# Shaping a nanobody against a Vibrio EIIA protein

Our target is the ascorbate-specific PTS system EIIA component from Vibrio.

Target sequence: MNNESQVASLFGKRIKYSDVKLSWDDALEQSIAMLQHDGIVNQHYIEAIRSVTDEIGPYYILTDDLAMPHARPDEGVIAGQGGLSLLICHSPVRFDQEHSAVRAFIGLAAGDSEQHVLTISNLMNWLDSDDAMEKLLSVQNQSELERLVESA

Starting nanobody, numbered sequentially along the chain: QVQLVESGGGSVQAGGSLRLSCAASGKTFFKPDMGWFRQAPGKEREGVAALYVSIGETYYADSVKGRFTVSLDNAKNTVYLQMNSLKPEDTALYYCAALYLFPGYDLSDVAAYYWGQGTQVTVSA

Computed backbone of the complex, before any changes:
């Protein structure tokens, strides 16, 4: 099985490199807006992410340099839809001074728990392979980012 | 890849205590949330306890609340499950897992992507 084609199809064309410094809110909005533009999530999805963040903190910051914004499937994922978005920021973005700076935002939407598990499994296998995370953070522009994901 | 190795299982009388350990090793690009699951003979695997690493929160199945405690030793990359006041119903194969918790803390709604081999806990009446 070729995991590279599975990951690339999950991202679709929802891949963006940002040269400008973004606020946390701007980065979150851009990451989720790519999913919303493609009809994968509705306007309530980002609101759900914000609501949970207000309650328990920035739960989707996974490590240095990586955040994976997401909410529950029943909080704004359109029925039968799913996918990923990728925003790579040239300048690191901070939620606040107490949390890791982030350059990679991977928006995640899955329509049910089984799809969610498969999506996360495929993504994690890719990010752990062939120094993928290091390569993602080394891209300098949109074209390099697109080529990296397509070869994934 | 993360490798998970459980230890600390064994046999104990009802009312006794055991401490399970889960040593994590290997390369990972992020620190996953960690959880403990168990499977008794003839039953489905069930979530027991979880540690939501990013916010430092812990979650427990109703059947073990007040008796079991999950904790993390960052220096040793080791997760523990302290099991007190053990009952025969706690008899099971216990698994450590690297997982992703959905917001809302529902142990039935998790994505586990690395599993240990399991360690047996047997509680005699």
């Amino acid at each position: 099985m070729n995991n590279e084609s599975q990951v690339a199809s999950l991202f679709g064309k929802r891949i963006k490199y940002s040269d400008v410094k973004l606020s946390w809110d701007d980065a979150l909005e851009q990451s989720i807006a790519m999913l919303q533009h493609d009809g994968i999530v509705n306007q309530h999805y980002i609101e759900a992410i914000r609501s949970v963040t207000d309650e328990i903190g920035p739960y989707y910051i996974l490590t240095d340099d990586l955040a994976m914004p997401h909410a529950r499937p029943d909080e704004g994922v359109i029925a039968g839809q799913g996918g990923l978005s990728l925003l790579i920021c040239h300048s690191p973005v901070r939620f606040d001074q107490e949390h890791s700076a982030v350059r990679a935002f991977i928006g995640l939407a899955a329509g049910d728990s089984e799809q969610h598990v498969l999506t996360i499994s495929n993504l994690m296998n890719w990010l752990d392979s062939d120094d993928a995370m290091e390569k993602l953070l080394s891209v300098q522009n949109q074209s390099e980012l697109e080529r990296l994901v397509e070869s994934a | 890849q993360v490798q998970l190795v459980e230890s600390g299982g064994g046999s104990v009388q009802a009312g006794g205590s055991l401490r399970l350990s889960c040593a994590a090793s290997g390369k990972t690009f992020f620190k996953p949330d960690m959880g403990w699951f168990r499977q008794a003979p003839g039953k489905e695997r069930e979530g027991v306890a979880a540690l939501y690493v990013s916010i430092g929160e812990t979650y427990y199945a109703d059947s073990v609340k007040g008796r079991f405690t999950v904790s993390l030793d960052n220096a040793k990359n080791t997760v523990y499950l302290q099991m007190n006041s053990l009952k025969p119903e706690d008899t099971a194969l216990y698994y450590c897992a690297a997982l992703y918790l959905f917001p809302g803390y529902d142990l039935s709604d998790v994505a586990a992507y690395y599993w240990g081999q399991g360690t047996q806990v047997t509680v005699s009446a």

Every structure and every effect on binding here is computed by a predictive model, not measured.

## 1. Positions 29 and 103

We begin with serine in place of the nanobody's Phe29 and valine in place of Pro103. The pair is predicted to be harmless but no better, so the starting design remains our reference. Serine gives up the ring's hydrophobic contacts with target Leu66 and Leu127, while valine keeps proline's with target Val52 and Tyr59. A new backbone hydrogen bond from binder Leu101 to target His70 may offset the loss.

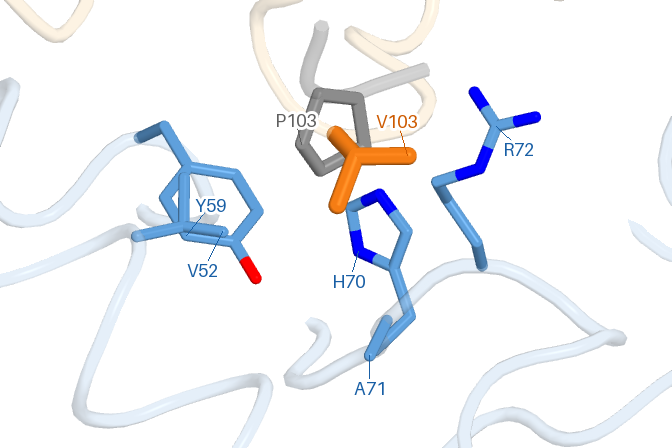
Valine (orange) in place of Pro103 (gray), with target Val52, Tyr59 and Arg72 in blue. Each close-up shows one of several predicted models, with close polar atoms joined by dashes; the text follows the consensus of the predictions, so the two can differ.

## 2. Positions 55 and 111

Next comes tryptophan in place of Ile55, with glutamate in place of Ala111. Predicted affinity falls. The original residues meet target Ile56 and Val117, respectively. Bulk or charge might be unwelcome at these hydrophobic spots, but the model cannot place this mutant reliably, so that remains a guess.

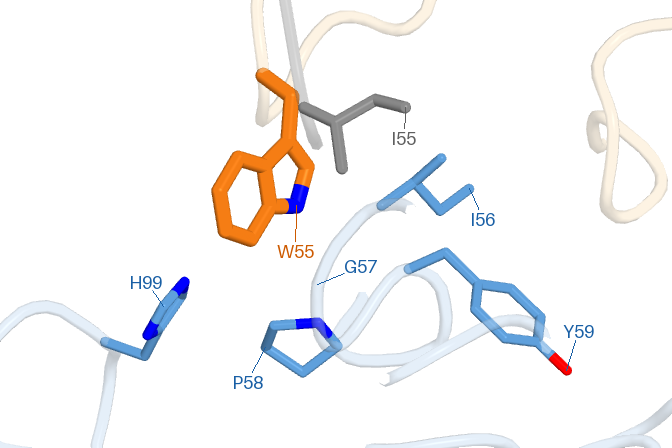
Tryptophan in place of Ile55, with target Ile56 and Tyr59.

## 3. Positions 102 and 103

Now take leucine in place of Phe102 and glycine in place of Pro103, both in CDR3. This mutant is predicted to bind far more tightly and becomes the reference.

Locally, contact actually shrinks. Leucine keeps target Arg72 but leaves Pro73 and His116, and glycine gives up proline's snug fit against target Val52, Tyr59 and His70. But the nanobody shifts: its Gln1 reaches target Asn125, and its Val2 and Lys27 engage target Asp128. Glycine's flexible backbone may permit this new seating, although we cannot separate the two changes.

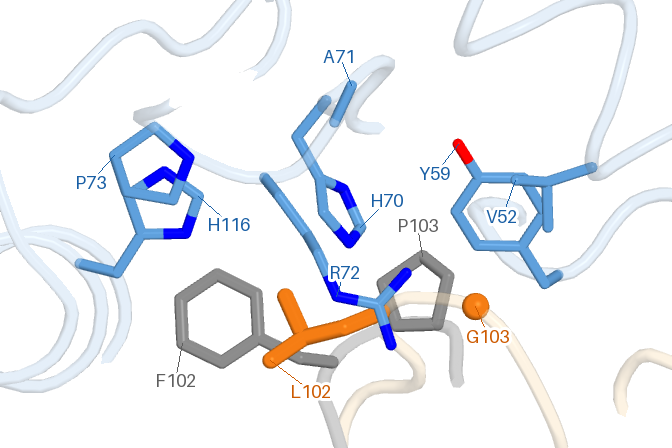
Leucine and glycine in place of Phe102 and Pro103, with target Tyr59, His70 and Arg72.

## 4. Positions 26 and 30

With leucine in place of Gly26 and aspartate in place of Phe30, the modelled interface deteriorates. Position 26 only grazes target Asp128 either way. Aspartate loses the ring's contact with target Met124, and the binder's first two residues lose their holds. New contacts from binder Thr28 apparently cannot compensate.

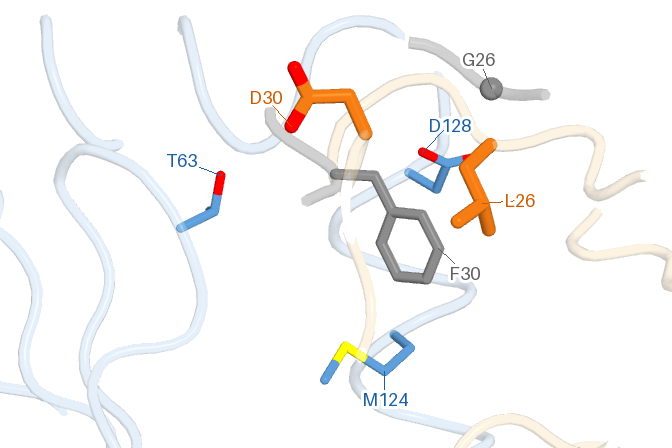
Leucine and aspartate in place of Gly26 and Phe30, with target Thr63, Met124 and Asp128.

## 5. Positions 31 and 100

Here we have arginine in place of Lys31 and histidine in place of Tyr100. Predicted affinity falls sharply. Arginine preserves the charge, yet loses lysine's salt bridge to target Asp64 and backbone hydrogen bond to Thr63. Histidine still lies against target His70 and Ile120, but lacks tyrosine's hydrogen bond to His116. Either change could be responsible.

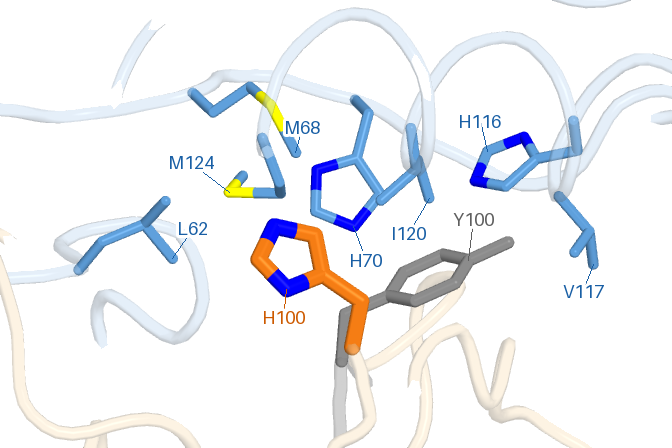
Histidine in place of Tyr100, with target His70, His116 and Ile120.

## 6. Positions 29 and 102

Arginine in place of Phe29, together with methionine in place of Leu102, is predicted to be harmful. Arginine keeps the contacts with target Thr63 and Met133 and even adds a salt bridge to Glu134. Methionine, however, leaves target Arg72 for His116, and binder Val2 and Lys27 lose interactions with target Asp128. Those losses may outweigh the new charge pair.

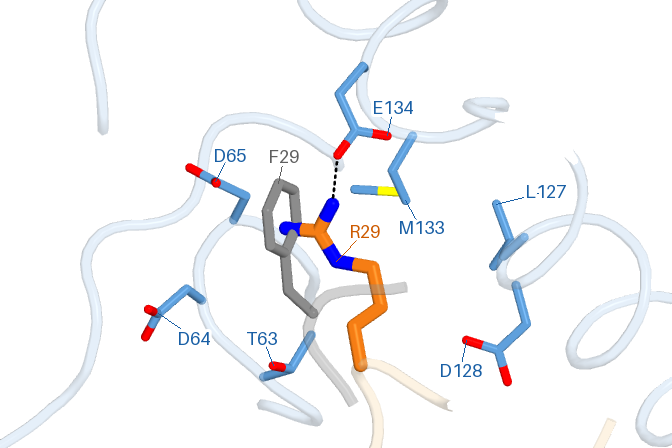
Arginine in place of Phe29, with target Thr63, Met133 and Glu134.

## 7. Positions 28 and 103

Consider serine in place of Thr28 and proline in place of Gly103. By the model, this mutant is far less likely to bind. Serine hydrogen-bonds to target Asp128, where threonine had no stable partner, and proline meets target Tyr59, but the nanobody docks differently. Proline's ring restricts the backbone, which may disfavor the reference's loop shape.

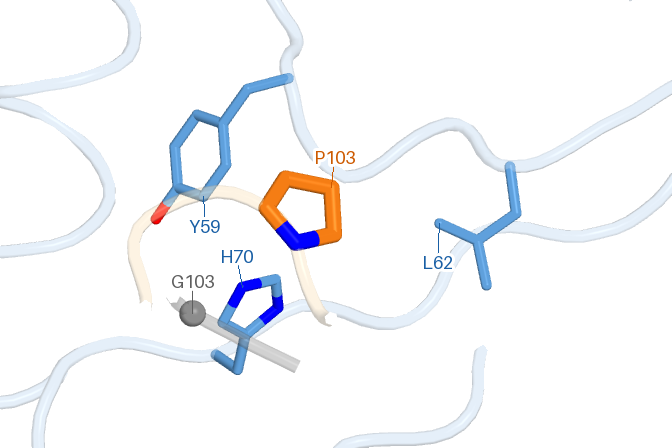
Proline in place of Gly103, with the old binder laid onto the new pose beside target Tyr59, Leu62 and His70.

## 8. Positions 30 and 114

This mutant carries tyrosine in place of Phe30 and tryptophan in place of Tyr114, and is predicted to bind more weakly. Position 30 gains contact with target Leu62 and Thr63. Tryptophan stays against target Met124 and Asn125, but drops Tyr114's hydrogen bonds to target Ser121 and Asn125. This helix may value those polar links above a larger ring.

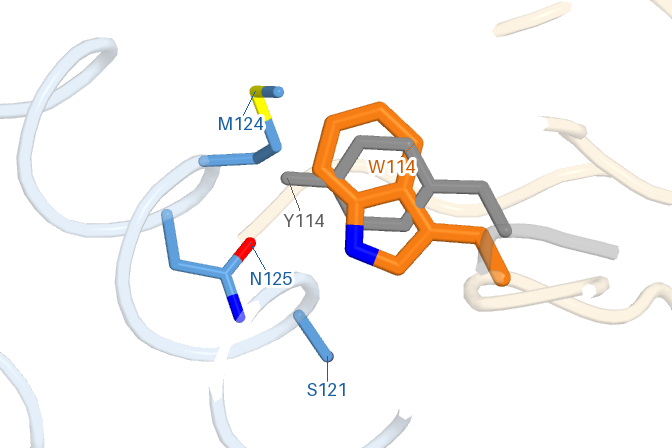
Tryptophan in place of Tyr114, with target Ser121, Met124 and Asn125.

## 9. Positions 100 and 113

What about phenylalanine in place of Tyr100 and alanine in place of Tyr113? The modelled interface deteriorates. Phenylalanine, lacking the hydroxyl, exchanges target His70 and His116 for Leu62 and Met68. Alanine is too short to cover target Leu62, Ile120 and Ser121 as Tyr113 does, so lost burial is a plausible cost.

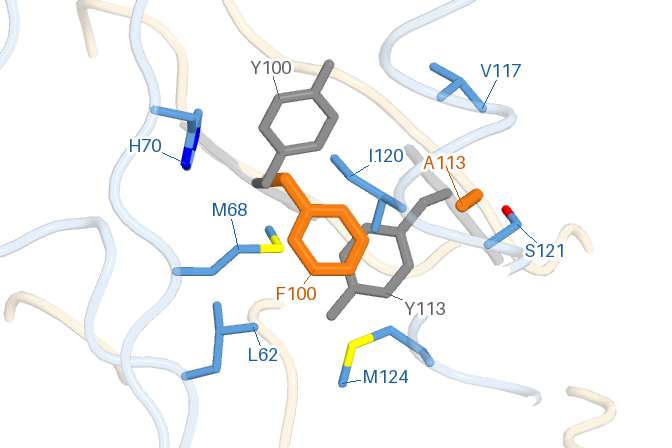
Phenylalanine and alanine in place of Tyr100 and Tyr113, with target Leu62, Met68, Ile120 and Ser121.

## 10. Positions 100 and 102

With isoleucine in place of Tyr100 and arginine in place of Leu102, predicted affinity holds about level, and the reference stays. Isoleucine trades the hydrogen bond to target His116 for hydrophobic contact with Leu62 and Met68. Arginine leaves the like-charged target Arg72, lying against His116 and hydrogen-bonding to Ser113. Gains and losses seem to cancel.

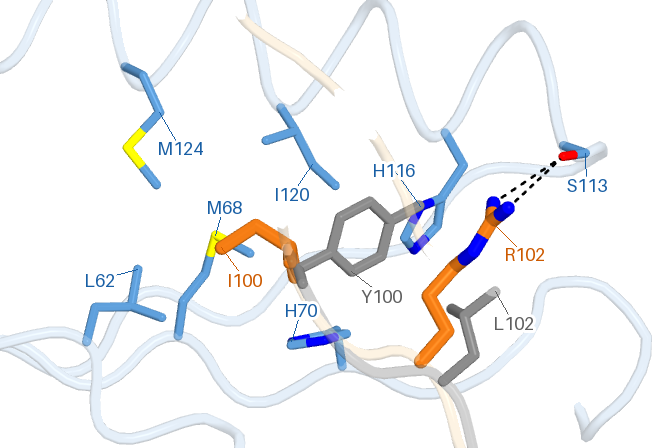
Isoleucine and arginine in place of Tyr100 and Leu102, with target Met68, Ser113 and His116.

## 11. Positions 54 and 103

Now histidine in place of Ser54 accompanies proline in place of Gly103. The combination is predicted to be very harmful. Histidine engages target Leu62 instead of Tyr59 and His99, while proline meets Tyr59. The nanobody moves, and its Gln1, Val2 and Lys27 lose the interactions gained in mutant 3. Both mutants that restore proline fare much worse, which casts suspicion on it without isolating it.

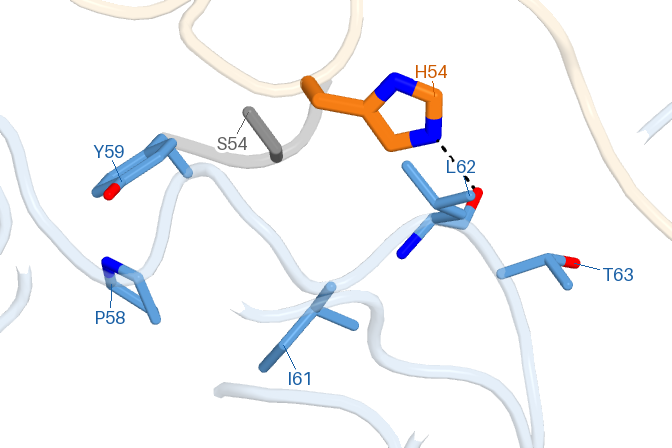
Histidine in place of Ser54, with target Tyr59 and Leu62.

## 12. Positions 27 and 100

Histidine in place of Lys27, with glutamate in place of Tyr100, is predicted to be harmless, leaving the reference as it is. Histidine loses the backbone hydrogen bond to target Asp128. Glutamate rests against target Met68 and Ile120 and hydrogen-bonds to both His70 and His116. Those histidines may be why this partly greasy site tolerates a carboxylate.

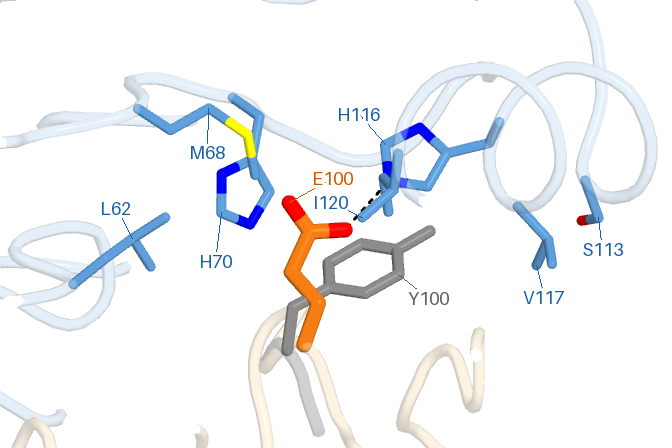
Glutamate in place of Tyr100, with target Met68, His70 and His116.

## 13. Positions 100 and 111

We turn to leucine in place of Tyr100 and valine in place of Ala111. Predicted affinity rises, and this becomes the reference.

Leucine forgoes the hydrogen bond to target His116 and nestles against Met68, His70 and Ile120. Where alanine only brushes target Val117, valine reaches His116, Val117 and Ile120. The two side chains probably fill this patch better together, but neither is tested alone.

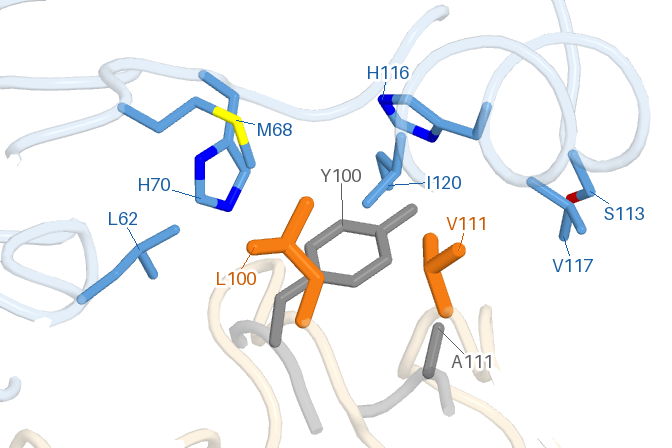
Leucine and valine in place of Tyr100 and Ala111, with target Met68, His116, Val117 and Ile120.

## 14. Positions 100 and 101

With isoleucine in place of Leu100 and phenylalanine in place of Leu101, the nanobody is predicted to bind more weakly. Both positions keep their partners, adding target Met124 and Ile56, respectively, so local contacts don't explain the result. Farther off, binder Lys27 loses its hydrogen bond to target Asp128 and salt bridge to Asp131, which may matter more.

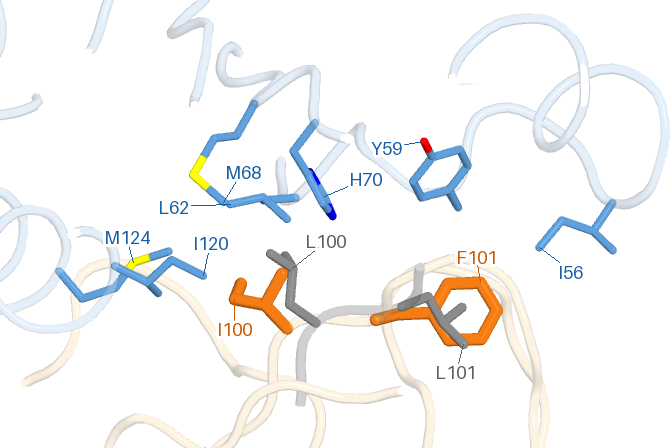
Isoleucine and phenylalanine in place of Leu100 and Leu101, with target Ile56, His70 and Met124.

## 15. Positions 55 and 104

Leucine in place of Ile55 and leucine in place of Gly104 make binding less likely, by the model. Leu55 keeps isoleucine's contacts and adds target Pro58, while Leu104 merely skims target Glu55 and Arg72. Binder Lys27 again loses its hydrogen bond and salt bridge. Replacing glycine may constrain CDR3 while burying little in return.

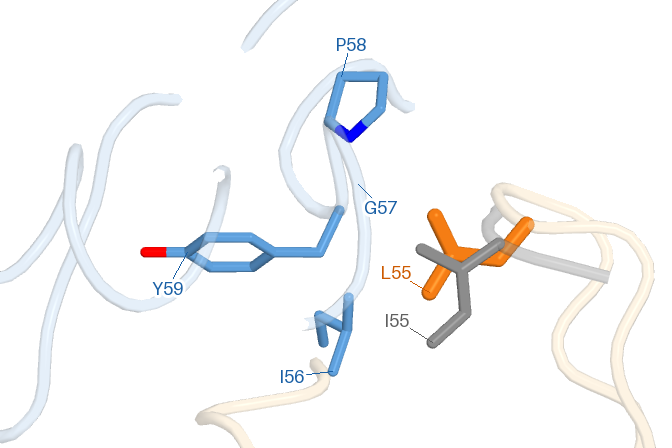
Leucine in place of Ile55, with target Ile56, Pro58 and Tyr59.

## What this target wants

The best design is mutant 13, carrying Leu100, Leu102, Gly103 and Val111. It is predicted to bind far more tightly than the start, and the model is confident in its interface.

Final sequence: QVQLVESGGGSVQAGGSLRLSCAASGKTFFKPDMGWFRQAPGKEREGVAALYVSIGETYYADSVKGRFTVSLDNAKNTVYLQMNSLKPEDTALYYCAALLLLGGYDLSDVVAYYWGQGTQVTVSA

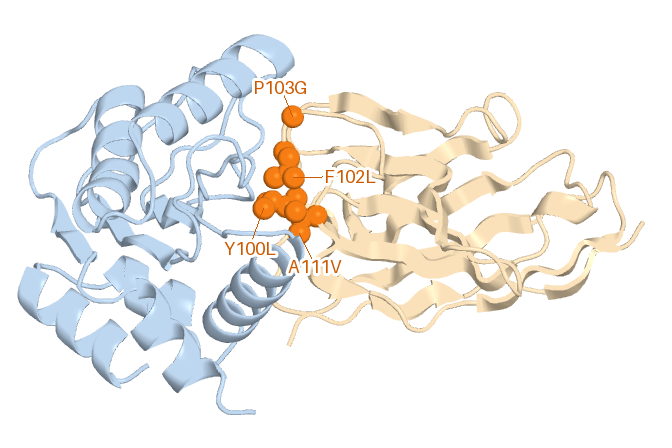
The final complex, with the target pale blue, the binder pale orange and side chains that differ from the start as orange spheres.

So what do the predictions favor? At the center, they favor a CDR3 with medium-sized hydrophobic side chains: Leu100 against target Met68, His70 and Ile120, and Val111 along the helix at target His116 and Val117. Position 100 need not be aromatic. Binder Leu102 and the acidic Asp109 share target Arg72, and a flexible glycine at 103 appears to help seat the whole nanobody.

Around that center, binder Ile55, Leu101 and Tyr105 cover the target's Ile56 and Tyr59 patch. Binder Tyr113 and Tyr114 lay aromatic rings along the target helix from Ile120 to Asn125, with Tyr114 adding hydrogen bonds. At the edge, the binder's N-terminus and positively charged Lys27 engage target Asn125, Asp128 and Asp131.

Because the changes come in pairs, individual blame is uncertain. Still, the predictions argue against restoring proline at 103, replacing Phe30 or Lys31, trimming Tyr113 or enlarging Tyr114. They also caution against extra local contact that comes at the expense of polar interactions at the edge.